Mutating a minibinder against holo-[acyl-carrier-protein] synthase

The target was holo-[acyl-carrier-protein] synthase from Thermotogae, an enzyme that attaches phosphopantetheine to acyl carrier protein. Its site combined an exposed strand, helices bearing hydrophobic and charged side chains, and neighbouring loops.

Target sequence: MYGLGIDIVEVERIDERISRRILGENEKQIYEQIINNEARRRFLAGRFAVKEALAKALSIRTFDFRSAEFLRSEDGAPVPSETTIDIAGNREVRASISHEKKYVVAVVLVI

Starting binder, 63 residues: QKLEVFVLPVLDDGNGKSVLRAVVFADDDDDDESSLPLGKFDFSADDGYTEEEIKERAKALVQ

The predicted pose of the binder on its target:
């Protein structure tokens, strides 16, 4: 049975202090290299949205946000870490994140 | 134990309705599970609560 989740987050008003609760160590390294404030909030909103979308796709309320990392491919696409795949019961996890000026949307498919 | 609450504006479930999502964490230096939310609660933007009121309600709901 496939799982599908979507979440949409408003970028502008995100409190960057949530980053210490949301981002795992590898994600934090990416985040810390972003200098532009709006781009930092966009990255953070994207990672929150994709982890919320994962929770919806798995039909669970929550998990340890920092453990459920989404890393980057060479093309910049979100790639689930091994821990994220473990959280998904070793099923295939596919994710996409798109953004506009005000919003980030994330979609997660668990196969 | 002290609680930390973040309120994030999101869109609900594909309906396009504005929701304020409150995510509650334990807020102390000794918490082993600080990255696992104690609770997540969605409030309709139409309810008219301030961010502070949402935080207080979310704290009450995890206690």

All structures and outcomes here were computed, and none was confirmed by experiment. Each mutant was built on and compared with the best design so far, called the reference.

For Val23→Tyr, the model predicted impaired binding. In the binder's second strand, valine had rested against target Phe48. Tyrosine kept that contact and hydrogen-bonded to target Glu52, but binder Leu8 lost target Ile18, and binder Pro9 lost its backbone bond to target Glu10. The larger ring may have displaced the first strand.

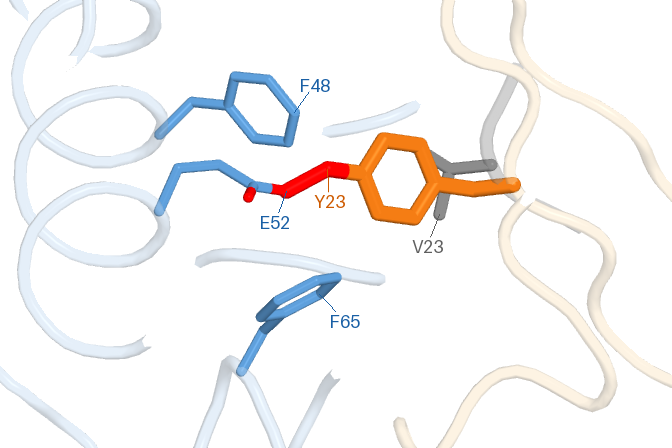
Val23→Tyr near target Phe48, Glu52 and Phe65, with the old side chain gray, the new one orange and target residues blue. Dashes in these pictures mark polar contacts in a single prediction; some don't hold up in repeat predictions, and the text doesn't count them.

The Val19→His mutant, modelled with the target, was seemingly a stronger binder and became the reference. Neither side chain at this second-strand position touched the target steadily. Binder Arg21 gained contact with target Phe48, but the contacts offered no clear explanation.

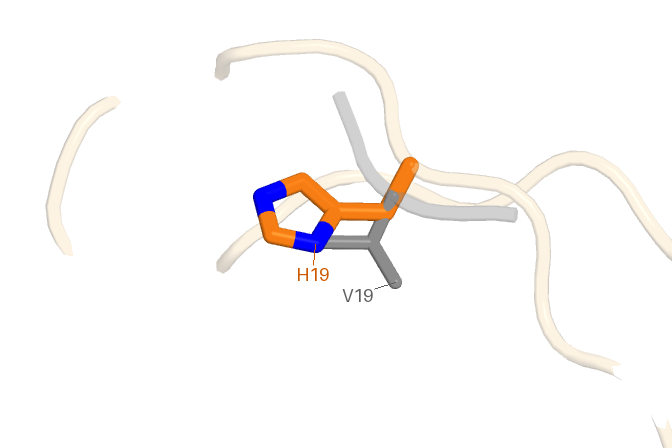
Val19→His, with no target residue close enough to be drawn.

With Lys40→Ser, predicted engagement of the target waned sharply. From the third strand, lysine had formed a salt bridge with target Glu52 and a hydrogen bond to the backbone of target Arg61. Serine, short and neutral, only grazed Glu52, and binder Phe25 and Ser35 lost contact with target Phe65. Reach and positive charge probably both mattered.

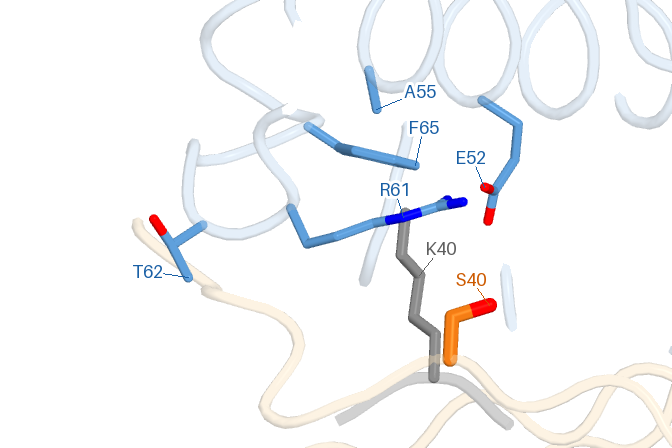
Lys40→Ser beside target Glu52, Arg61 and Phe65.

As I read the prediction, Ser34→Ile was a loss for binding. This loop serine had only brushed target Arg21. Isoleucine leaned against target Asp64 instead, while binder Phe25 lost target Phe65, perhaps a poor exchange of an aromatic contact for a hydrocarbon beside a charge.

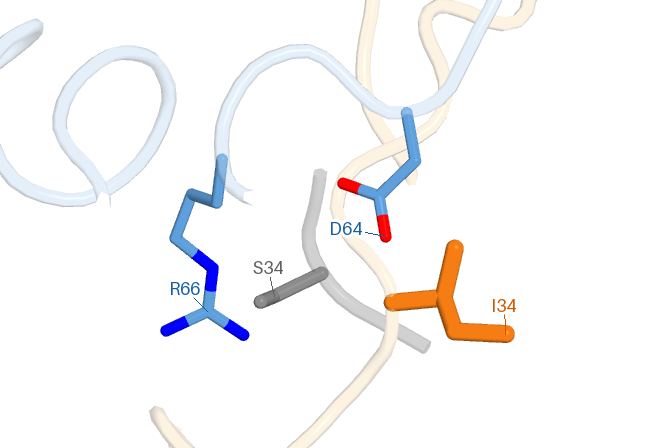
Ser34→Ile near target Asp64 and Arg66, with the old binder laid onto the new pose.

The computed effect of Val10→Asn on binding was a large reduction. Valine in the first strand had lain against target Val9, whereas the mutant could not be placed reliably. Asparagine is polar and less suited to strands, so it may have undermined both that contact and the adjoining backbone pairing.

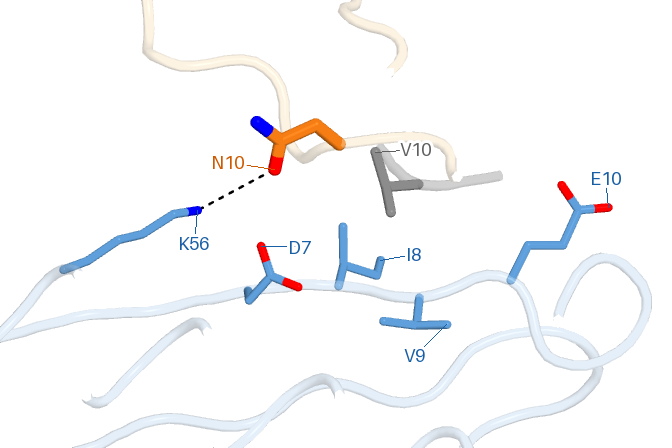
Val10→Asn beside target Ile8, Val9 and Glu10.

For Arg21→Ser, the model reported greatly impaired binding. The binder's second-strand arginine had formed salt bridges with target Asp7 and Glu52 and touched Phe48, despite the like charge of target Lys56 nearby. Serine gave no dependable complex, presumably because it could neither reach nor offset those acids.

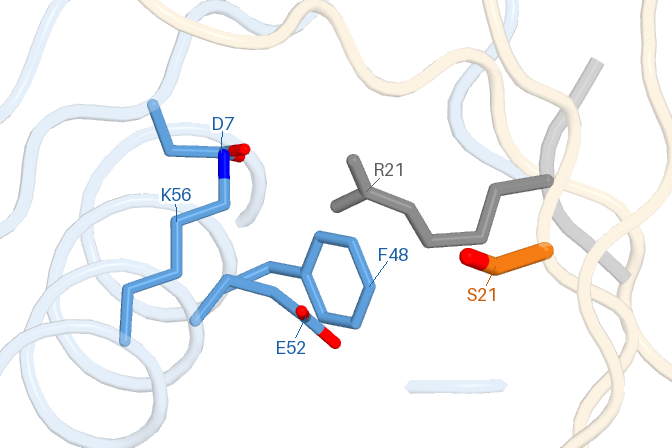
Arg21→Ser in the binder, near target Asp7, Phe48, Glu52 and Lys56.

The Phe6→Met mutant looked a much weaker binder when modelled. The first-strand ring had nestled among target Asp15, Arg17, Ile18 and Arg21, and with methionine the binder's position became uncertain. Hydrophobicity alone was apparently insufficient where a rigid, flat ring had met isoleucine and arginine side chains.

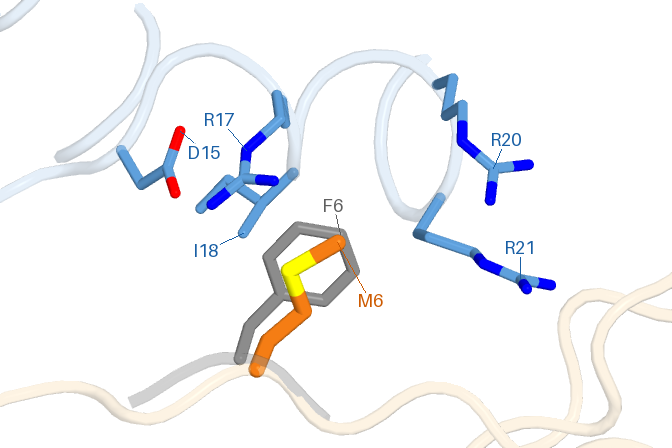
Phe6→Met among target Asp15, Arg17, Ile18 and Arg21.

With Ser35→Thr and Lys40→Arg together, predicted engagement weakened. Arginine preserved the lysine's links to target Glu52 and Arg61. In the loop, threonine hydrogen-bonded to target Asp64 but gave up serine's bonds to the backbones of target Arg21 and Phe65. Binder Phe25 and Pro37 also lost target Phe65. The loop seemed to have shifted, though neither mutation could be blamed individually.

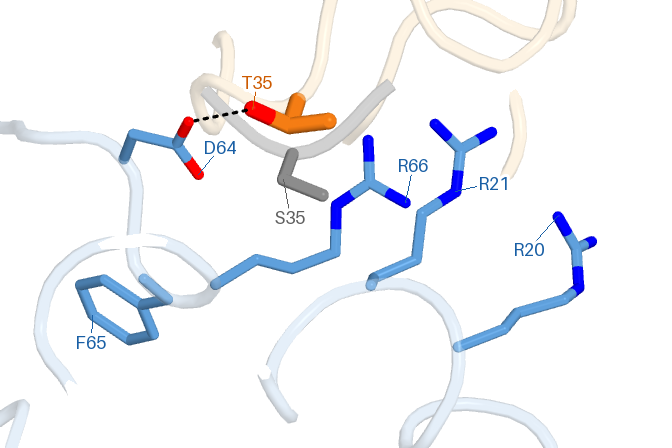
Ser35→Thr near target Arg21, Asp64, Phe65 and Arg66.

I read Leu11→Trp with Phe25→Asp as a large predicted loss. First-strand Leu11 had paired its backbone with target Ile8 and touched Ile8 and Tyr103, while second-strand Phe25 had lain against target Arg21 and Phe65. No convincing complex emerged. Crowding by tryptophan, a charge replacing the ring, or both could have been responsible.

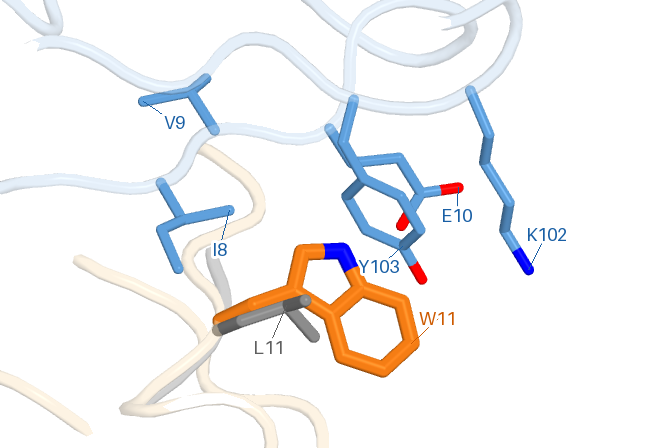
Leu11→Trp near target Ile8 and Tyr103, with the mutant laid onto the earlier design's pose.

Against the reference, Lys40→Tyr brought a large reduction in computed binding. Lysine's links to target Glu52 and Arg61 gave way to an uncertain pose. Tyrosine is long but uncharged, so together with the serine result it suggested that this position needed a cation.

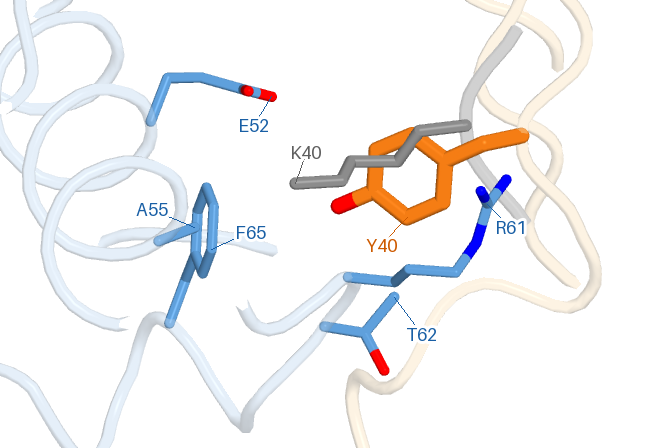
Lys40→Tyr beside target Glu52, Arg61 and Phe65.

For Leu8→Ile, the model predicted improved binding, and this mutant became the reference. Leucine in the first strand had touched target Ile14, Ile18 and Phe48, whereas isoleucine retained only Ile18 and Phe48. Contacts therefore did not explain the gain, although isoleucine's preference for strands may have helped.

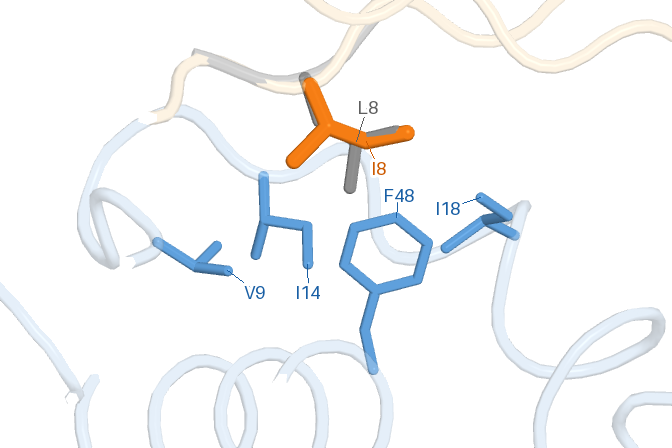
Leu8→Ile near target Ile14, Ile18 and Phe48.

The modelled Leu36→Thr mutant seemed about equal as a binder, so leucine stayed. It had lain along target Phe63 and Asp64. Threonine touched target Thr62 and Phe63 and hydrogen-bonded to the Asp64 backbone, perhaps compensating for its smaller hydrophobic surface at this loop position.

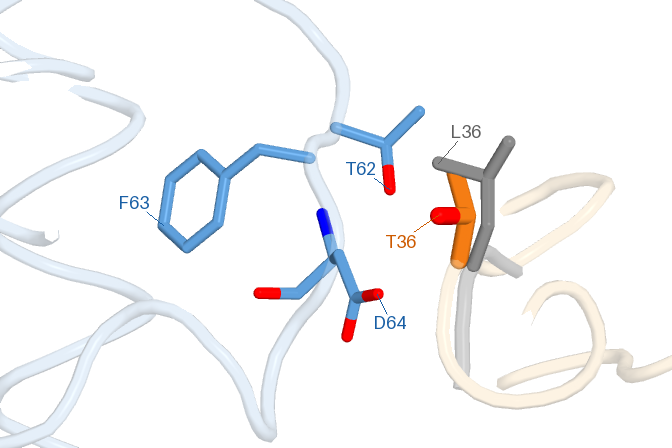
Leu36→Thr beside target Thr62, Phe63 and Asp64.

With Asp29→Pro and Ser35→Gly, predicted engagement intensified, and both loop mutations entered the reference. Position 29 made no steady target contact before or after. Glycine shed serine's contacts with target Asp64 and Arg66 but kept the backbone bond to target Phe65. Binder Asp32 gained a hydrogen bond to target Arg20, and binder Glu33 gained a salt bridge to target Lys28 and a hydrogen bond to Arg66. Proline's rigidity, glycine's freedom, or both may have reshaped the loop.

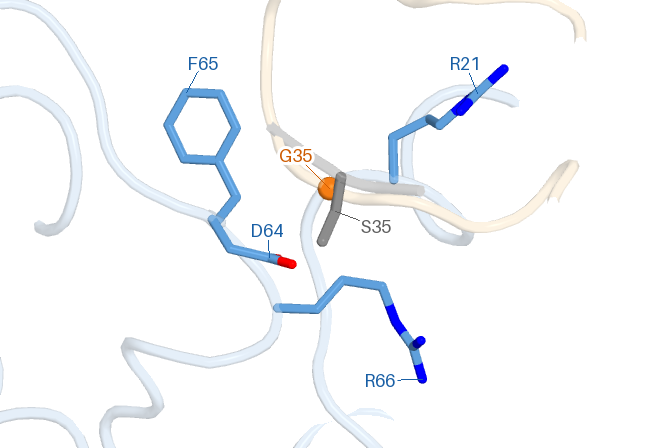
Ser35→Gly near target Arg21, Asp64, Phe65 and Arg66.

To my eye, the prediction for Gly35→Lys with Leu36→Met was a heavy loss. Methionine kept leucine's contacts and added target Thr62, but lysine lost the backbone bond to target Phe65 and merely skimmed Asp64 and Arg66. Binder Phe25 lost target Phe65, and binder Asp32 lost target Arg20. Position 35 seemed the likelier cause, but the mutations were not separated.

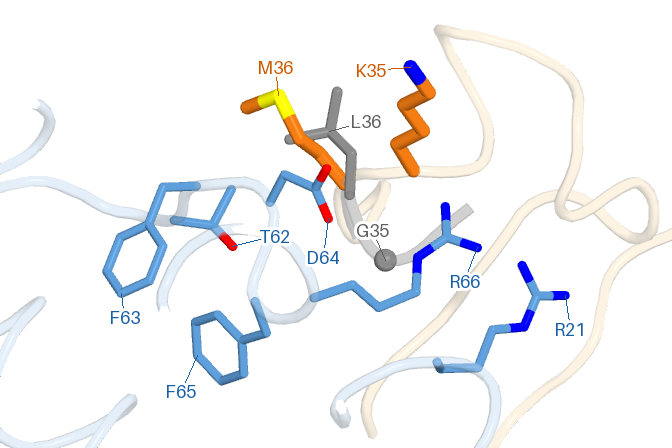
Gly35→Lys and Leu36→Met near target Thr62, Phe63, Asp64, Phe65 and Arg66.

The computed effect of Leu11→Ile was roughly neutral, and the reference stood. Isoleucine kept the backbone bond to target Ile8 and the contacts with Ile8 and Tyr103, though binder Glu33 lost its salt bridge to target Lys28. Either aliphatic shape apparently fitted.

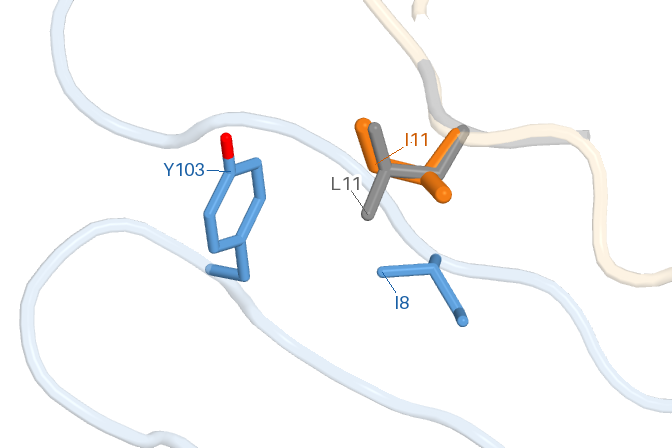
Leu11→Ile beside target Ile8 and Tyr103.

For Gly35→Ser, the model indicated impaired binding. Serine kept the bond to target Phe65 and added contacts with target Arg21 and Arg66, but binder Asp32 lost target Arg20 and binder Glu33 lost target Lys28. Because Pro29 remained, this isolated a benefit of glycine, probably through the loop shape it allowed. Proline's own contribution remained unknown.

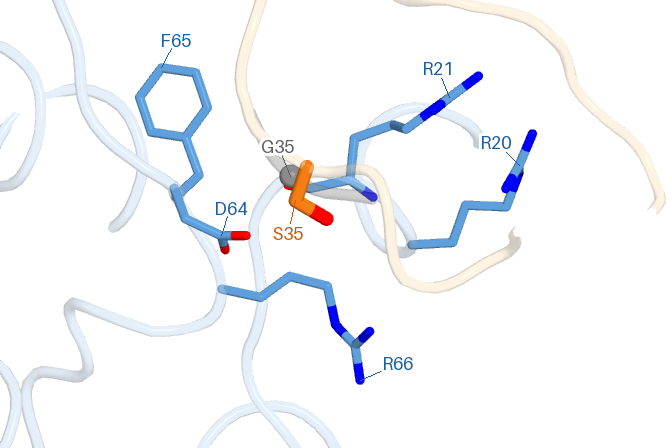
Gly35→Ser near target Arg20, Arg21, Phe65 and Arg66.

The best design carried Leu8→Ile, Val19→His, Asp29→Pro and Ser35→Gly. It was predicted to bind far better than the start, with a confidently modelled interface.

Final binder: QKLEVFVIPVLDDGNGKSHLRAVVFADDPDDDESGLPLGKFDFSADDGYTEEEIKERAKALVQ

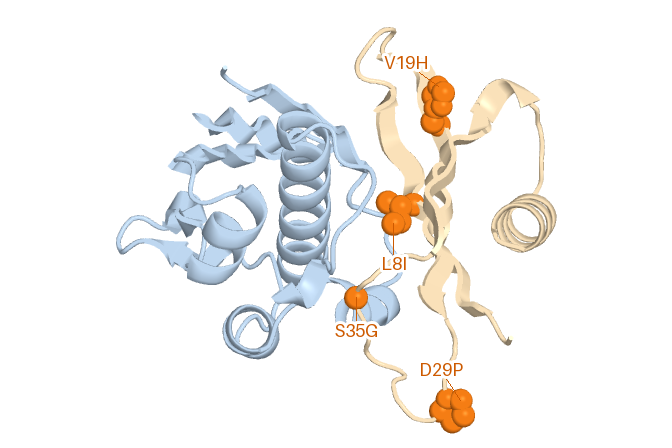
The final complex, with the target pale blue, the binder pale orange and side chains differing from the start as orange spheres.

Against this target, the predictions favored a first strand pairing with the backbone of target Ile8 and Glu10. That binder strand did best with an aromatic ring at 6, isoleucine at 8, valine at 10, and leucine or isoleucine at 11. They favored long cations, binder Arg21 and Lys40, facing target Glu52, with the arginine also reaching target Asp7. Compact Val23 suited target Phe48, and binder Phe25 lay against target Phe65, a contact lost in several weaker mutants. In the loop, they favored glycine at 35 bonding to the Phe65 backbone, with leucine or threonine at 36, while histidine at 19 helped for unclear reasons. They argued against neutral residues at 21 or 40, methionine at 6, a polar residue at 10, and added bulk at 23, 34 or 35.